Q: The target is the bacterial ribosome-associated translation inhibitor RaiA: MSLHLTFNNMRQSEAVLDHVHQMFNELIKITDNKYPFHVRLNKEEDEKYHVGINCNFQSKQLVSNVDDANLYKALGKSIESIKNQVLKKSHKLRKPVR

The starting binder is this nanobody: QWQLVESGGGLVQAGGSLRLSCTASGFVSGILLAGWYRQTAGNEREWVAAINQGGNTNYADSVKGRFTISRDNAKNTVYLQMNSLKPEDTAVYYCAAFVGVRYDPYFIDYYWGQGTPVTVSS

Backbone model:
């Protein structure tokens, strides 16, 4: 399993990688580390960030795209959207994880 | 195609030492942020140690003074030296790392290894 991070008009930093690691920990666990997530981090302009996440989860495309003035808020909202989609898909096949 | 490969686990008596290795195989520019984790049956994985790109380290309280994380950038390898092992250290040990792609500085992958089991007998 992997995360595939893409940075556009911005550079990686240790702080960004640490936040990504912390925020994706639950997603990796509830998907049993079987599904890669593609994460796009884009600086559109000062105080405008876009975070996109895609995952082909159990033959379904999960997608989130969030804009925010704060990168970490955009990342958190995007991850929460994907997590909710995973839990909804899992609920139809399995009970949700708390 | 690349992955993280752990090695060095095994059976050891309490008080003994093991050195775990985690190597990024394939076409990588280097390991960025990396960490070691461990998991016992029926429990969540717990963080053990981390090393950043600059070589700064951090440890869980339960292993401070006994475990040392280090890196060899030329080999794309991260190590966990485990000394003064206790039966409570028995677990499957996993490494996880962000890895840079040599030909594209804007792509970073995050992978987990397959795990290497460590058993510490009393």
């Amino acid at each position: 399993m992997s995360l595939h991070l893409t940075f556009n008009n911005m550079r990686q930093s240790e702080a960004v990688l640490d936040h990504v690691h912390q925020m994706f920990n639950e997603l990796i666990k509830i998907t049993d580390n079987k599904y890669p997530f593609h994460v796009r981090l884009n600086k559109e302009e000062d105080e405008k960030y876009h975070v996109g996440i895609n995952c082909n989860f159990q033959s379904k495309q999960l997608v989130s795209n969030v804009d925010d003035a704060n990168l970490y808020k955009a990342l958190g909202k995007s991850i929460e959207s994907i997590k909710n989609q995973v839990l909804k898909k899992s609920h139809k096949l399995r009970k949700p994880v708390r | 195609q690349w992955q993280l490969v752990e090695s060095g686990g095994g059976l050891v008596q309490a008080g003994g030492s093991l050195r775990l290795s985690c190597t990024a195989s394939g076409f990588v520019s280097g390991i960025l942020l990396a960490g070691w984790y461990r998991q016992t049956a029926g429990n969540e994985r717990e963080w053990v140690a981390a090393i950043n790109q600059g070589g700064n380290t951090n440890y869980a309280d339960s292993v401070k003074g006994r475990f040392t994380i280090s890196r060899d950038n030329a080999k794309n390898t991260v190590y966990l030296q485990m000394n003064s092992l206790k039966p409570e250290d028995t677990a499957v040990y996993y490494c996880a790392a962000f890895v840079g792609v040599r030909y594209d500085p804007y792509f970073i992958d995050y992978y987990w290894g397959q795990g290497t089991p460590v058993t510490v007998s009393s």

A: Every structure and binding outcome here is computed rather than measured.

Q: Should the F98V candidate bind worse than the starting design, our reference?

A: Yes, it is predicted to bind far worse. Phe98, in the binder's CDR3 loop, rests against the target's Leu5, Leu17, Val20 and His21. With valine, no reliable binding pose emerges. Valine is hydrophobic too, but probably too short to span this largely nonpolar patch between strand and helix.

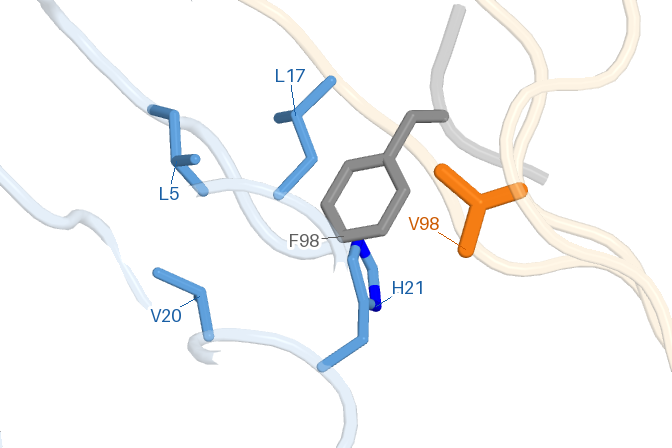
F98V is shown with the old side chain gray, the new one orange, and target residues Leu5, Leu17, Val20 and His21 blue. In every panel, a dashed line is a polar contact in that particular model; the text goes by what most predictions agree on, which may be fewer bonds.

Q: Is Y110G worse at binding than the reference?

A: Yes, far worse in the prediction. Tyr110 of CDR3 pairs its backbone with the target's Leu3, lies against Leu3 and Ile28, and hydrogen-bonds to His21. The glycine candidate cannot be placed with confidence. Removing the side chain and loosening the backbone may both contribute.

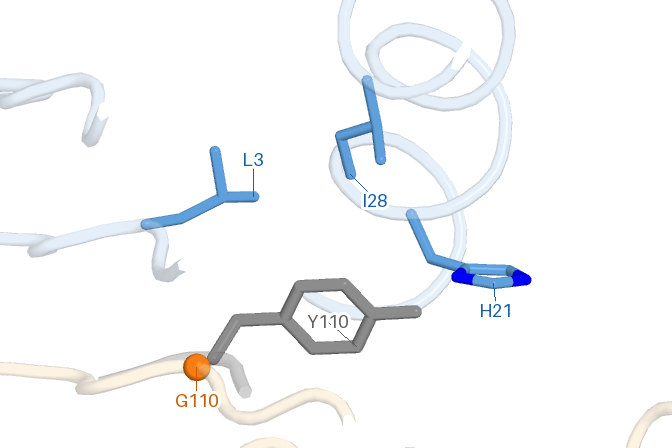
Y110G is laid onto the reference pose beside target residues Leu3, His21 and Ile28.

Q: After F98H, how well does the nanobody bind?

A: Probably much less well. Histidine keeps a ring at binder position 98, yet the complex has no dependable arrangement. A smaller, more polar ring presumably suits the target's leucines and valine poorly.

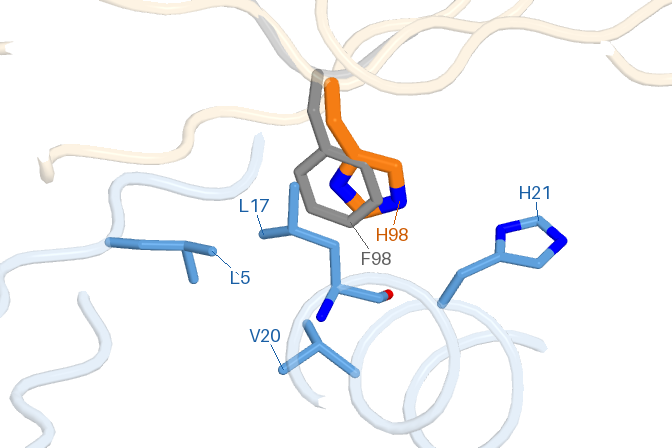
F98H is overlaid on the reference pose near target residues Leu5, Leu17, Val20 and His21.

Q: If F98L were built, would it beat the reference?

A: Probably not; it is predicted to fall far short. Leucine preserves much of Phe98's greasy bulk, but the binder's placement becomes uncertain. That suggests hydrophobicity alone is not enough.

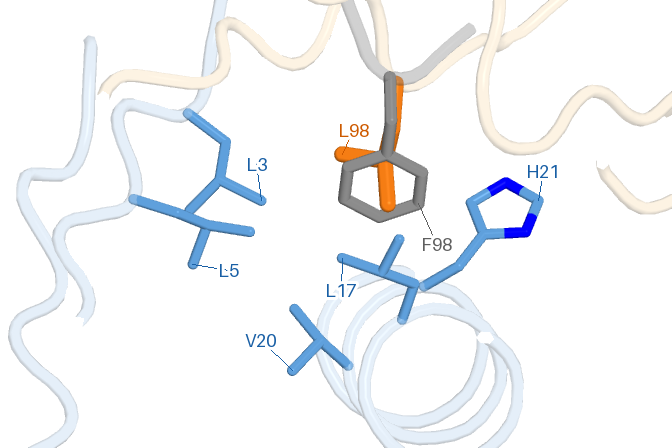
F98L appears with target residues Leu3, Leu5, Leu17, Val20 and His21.

Q: Does F98G tend to improve or spoil binding?

A: It is expected to spoil it badly. Glycine offers nothing to replace the ring's packing against the target's strand and helix, and no convincing pose results.

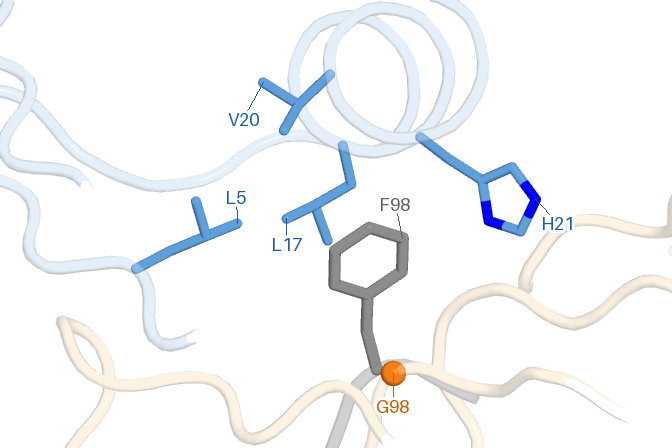
F98G appears with target residues Leu5, Leu17, Val20 and His21.

Q: Does F98D bind less or more tightly than the reference?

A: Far less tightly, by prediction, with no trustworthy pose. Aspartate would bring a negative charge to the nonpolar target surface that Phe98 covers, and burying a charge is usually costly.

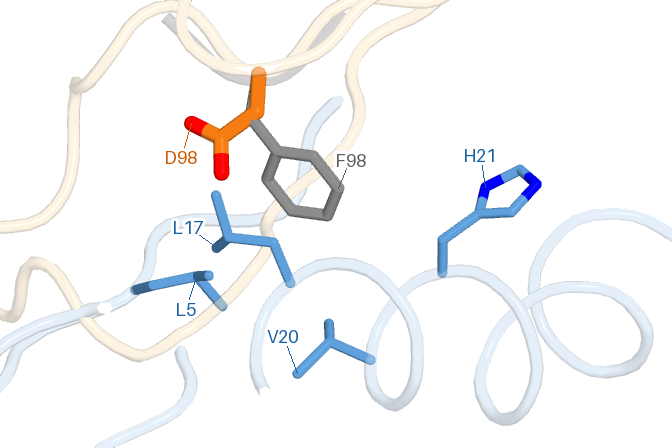
F98D is laid onto the reference pose among target residues Leu5, Leu17, Val20 and His21.

Q: Should we expect F98T to bind worse than the reference?

A: Yes, far worse, and its modelled placement is unreliable. Threonine is about valine's size and carries a hydroxyl, so it probably lacks both the reach and the nonpolar surface of the binder's Phe98.

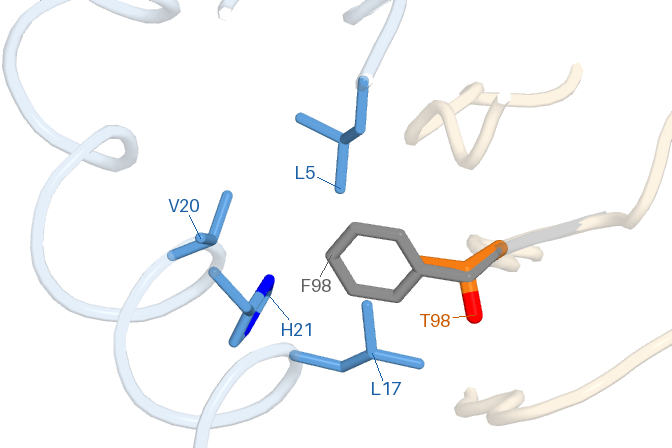
F98T is overlaid on the reference pose with target residues Leu5, Leu17, Val20 and His21.

Q: Is Y110S a poorer binder than the reference?

A: Yes, it is computed to be poorer. Serine keeps a hydroxyl but is unlikely to reach the target's His21 or Ile28 as tyrosine does. Its pose is uncertain, so contacts cannot explain why the loss is milder than with glycine.

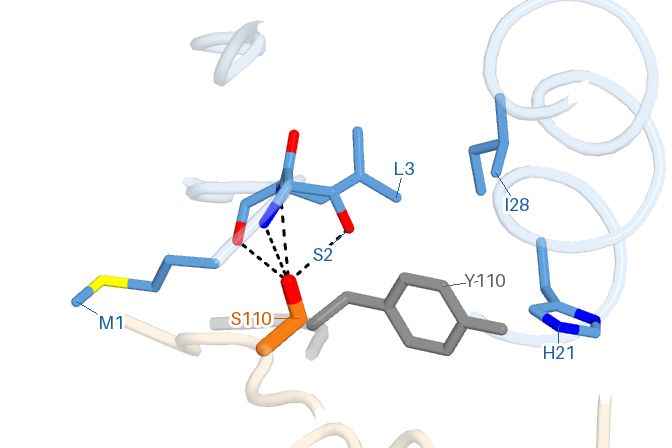
Y110S appears with target residues Met1, Ser2, Leu3, His21 and Ile28.

Q: How well does the nanobody bind with F98I?

A: Probably far less well, again without a credible pose. Isoleucine is hydrophobic but branched, and the target patch around Leu5 and Leu17 seems to need a broad, flat ring. The starting design remains the reference.

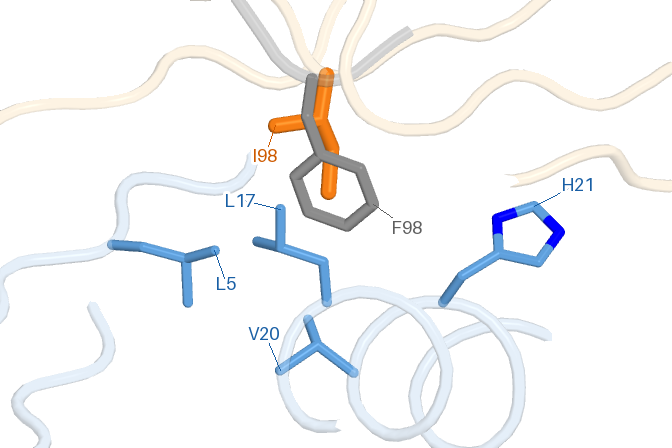
F98I appears with target residues Leu5, Leu17, Val20 and His21.

Q: Would an I108V candidate outdo the reference?

A: Most likely yes, by a large predicted margin, and it becomes the new reference. Ile108 of CDR3 pairs its backbone with the target's Leu5 and nestles against Leu5, Phe7, Gln12 and Leu17. In this model valine keeps all but the Leu17 contact, while the binder's framework Tyr37 stops packing against the target's His21. The smaller side chain may sit more comfortably beside the strand, though the contacts alone do not explain the gain.

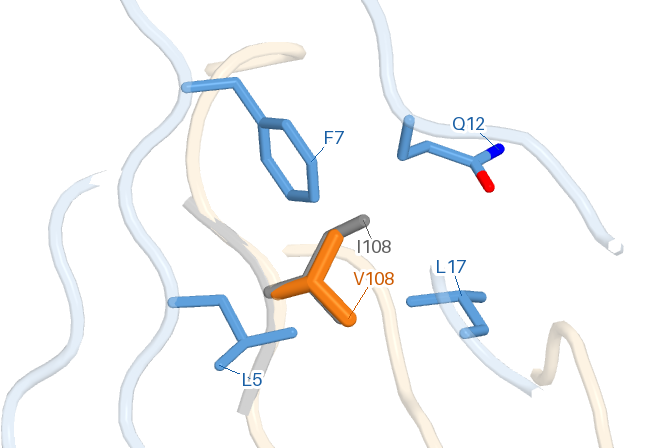
I108V appears with target residues Leu5, Phe7, Gln12 and Leu17.

Q: Does V108S help or harm binding?

A: It is predicted to harm it greatly, so Val108 stays. Serine retains the backbone bond to the target's Leu5 but gives up the packing against Leu5, Phe7 and Gln12, and the binder's Phe98 loses touch with the target's Val20. New contacts form, from the binder's Gln53 to the target's Glu14 and from the binder's Pro105 to the target's Arg11 and Gln12, but they apparently cannot replace a nonpolar side chain here.

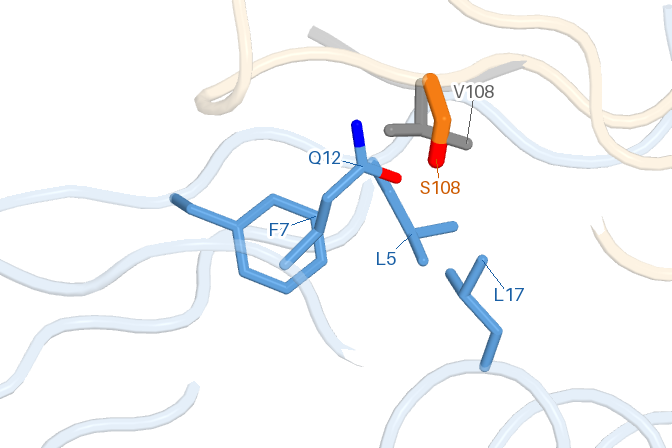
V108S appears with target residues Leu5, Phe7, Gln12 and Leu17.

Q: Does Y111W hold the target less or more tightly than the reference?

A: About equally tightly in the prediction, so the mutation is not kept. Either ring at this CDR3 position leans on the target's Met1, although the binder's Asp109 loses its own contact with that residue. A larger ring seems to add little at the end of the target chain.

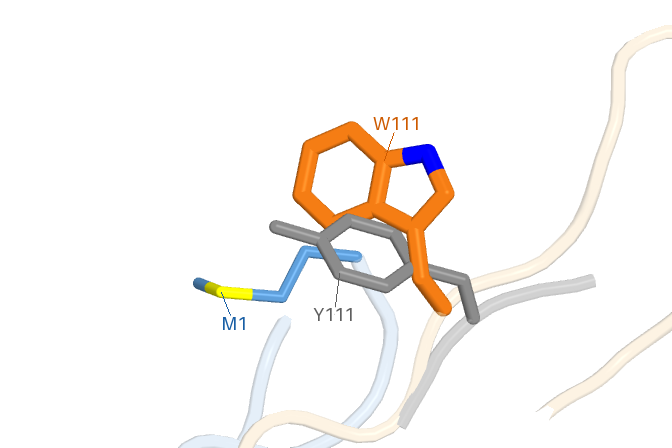
Y111W appears beside target residue Met1.

Q: Should L32Y bind worse than the reference?

A: No, it is expected to bind about as well, and Leu32 is retained. This CDR1 leucine touches the target's Leu17, while tyrosine reaches Gln12 too. The binder's Leu33 gains contact with the target's His21. In CDR2, Asn52 loses its hydrogen bond to the target's Glu14, as Gln53 gains packing and a backbone hydrogen bond there. These changes may simply cancel out.

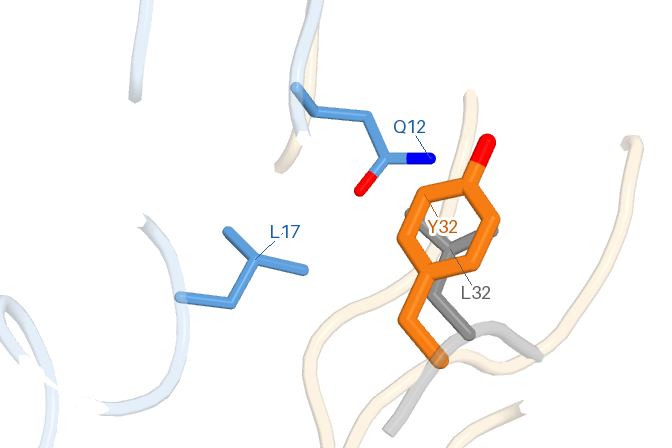
L32Y appears with target residues Gln12 and Leu17.

Q: Is F107H worse at binding than the reference?

A: No, it is predicted to be better, and it joins Val108 in the reference. Phe107 of CDR3 lies against His4 and Thr6 on the target's strand. Histidine leaves His4 but keeps the Thr6 contact and adds a hydrogen bond to it, which plausibly suits this polar face. Nearby, the binder's Tyr111 gains contact with the target's Ser2, Asp109 leaves the target's Met1, and Tyr110 loses its backbone bond to Ser2 and its contact with the target's Ile28. The new bond may therefore be only part of the reason.

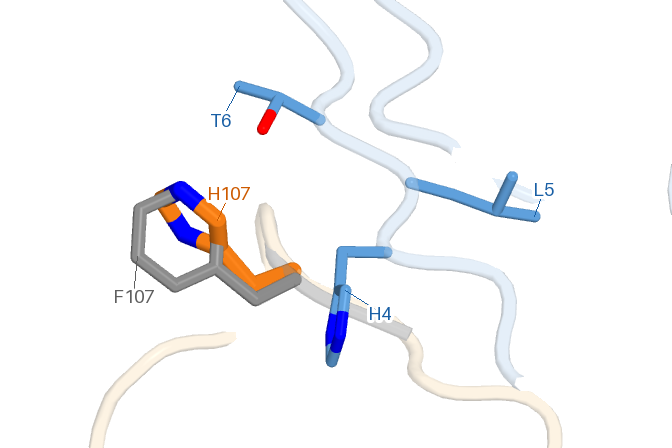
F107H appears with target residues His4, Leu5 and Thr6.

Q: After Y110L, how does binding compare?

A: It is probably much weaker, so Tyr110 stays. Leucine pairs its backbone with the target's Ser2 and Leu3 and touches both, along with His21, but the hydrogen bond to His21 disappears. The binder's Leu33 and Phe98 also lose the target's Glu14 and Val20, respectively, while its Asp109 and Tyr111 pick up Met1. Backbone pairing seems insufficient without the tyrosine side chain.

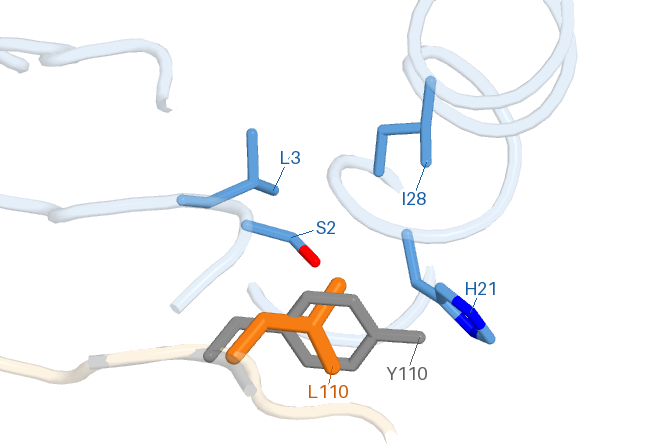
Y110L appears with target residues Ser2, Leu3, His21 and Ile28.

Q: Assuming H107I were built, would it beat the reference?

A: Most likely yes, and this predicted improvement makes it the reference. Isoleucine trades histidine's packing and hydrogen bond at the target's Thr6 for contact with His4, so that bond is dispensable. The binder's Tyr110 regains its backbone bond to the target's Ser2 and its contact with Ile28, and the binder's Tyr111 shifts from Ser2 to Met1. Beta-branched residues favor an extended backbone, which may help CDR3 line up with the target's strand.

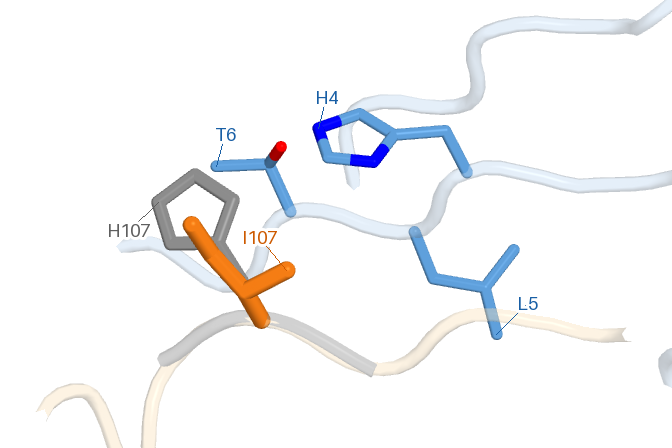
H107I appears with target residues His4, Leu5 and Thr6.

Q: Is Y110N likely to improve or spoil binding?

A: It is predicted to spoil it severely and is set aside. Asparagine keeps the backbone bonds to the target's Ser2 and Leu3, but of tyrosine's packing against Ser2, Leu3, His21 and Ile28, only Leu3 remains. The binder's Tyr37 now presses on His21, and its Leu33 loses the target's Glu14. A short polar side chain apparently cannot bridge strand and helix.

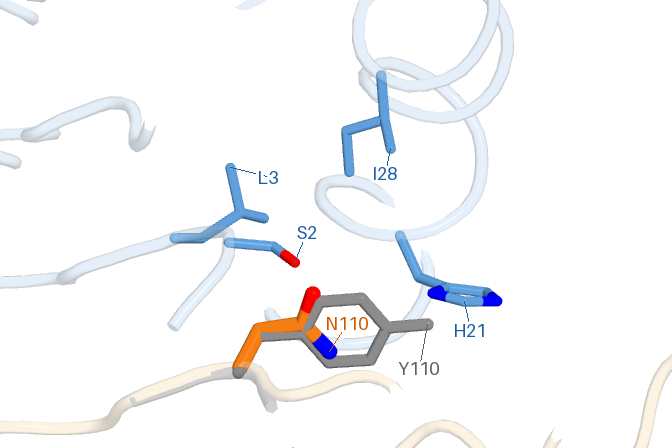
Y110N appears with target residues Ser2, Leu3, His21 and Ile28.

Q: Does Y110F bind less or more tightly than the reference?

A: Less tightly, as modelled, so the reference stands. Phenylalanine preserves the backbone bonds and the packing against the target's Leu3 and His21, but not against Ser2 or Ile28. The target's Glu14 loses the binder's Leu33 and gains a backbone hydrogen bond from Gln53. Tyr110 has no hydrogen bond to His21 in this reference, so its hydroxyl may matter through reach and fit.

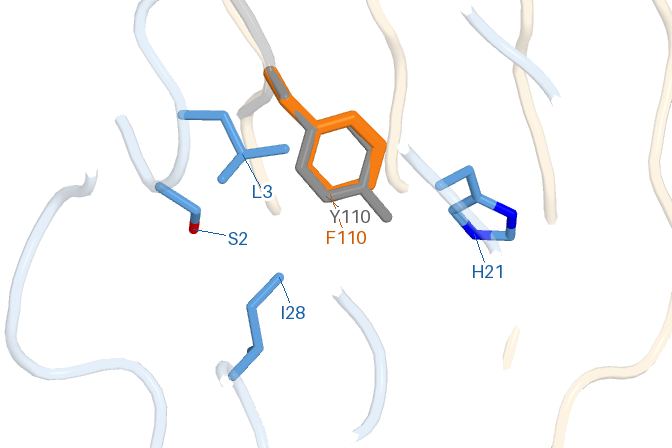
Y110F appears with target residues Ser2, Leu3, His21 and Ile28.

Q: Which candidate is best overall?

A: F107I/I108V, predicted to bind far better than the start and with a confidently modelled interface: QWQLVESGGGLVQAGGSLRLSCTASGFVSGILLAGWYRQTAGNEREWVAAINQGGNTNYADSVKGRFTISRDNAKNTVYLQMNSLKPEDTAVYYCAAFVGVRYDPYIVDYYWGQGTPVTVSS

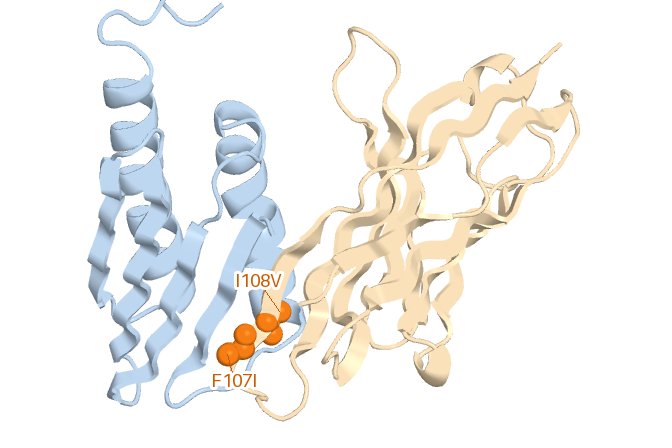
The whole complex shows the target in pale blue and the binder in pale orange, with the F107I/I108V side chains as orange spheres.

Q: What does this target want from a binder?

A: The predictions favor a CDR3 that runs alongside the target's first strand, with binder residues Tyr106, Val108 and Tyr110 pairing backbones with Phe7, Leu5, and Ser2 and Leu3, respectively. Around that core, the binder's Leu32 and Leu33 cover the target's helix near Leu17. Its Tyr37 and Asn52 hydrogen-bond to the target's His21 and Glu14, and its Glu44 forms a salt bridge with the target's Lys29.

For binder side chains, they favor phenylalanine at 98 and tyrosine at 110, large rings that link the target's strand and helix, and a compact, nonpolar valine at 108. Isoleucine does best of the residues compared at 107, while larger aromatics at 32 and 111 bring no clear benefit. They argue against serine at 108 and against smaller or nonaromatic replacements at 98 or 110, even where the backbone pairing survives.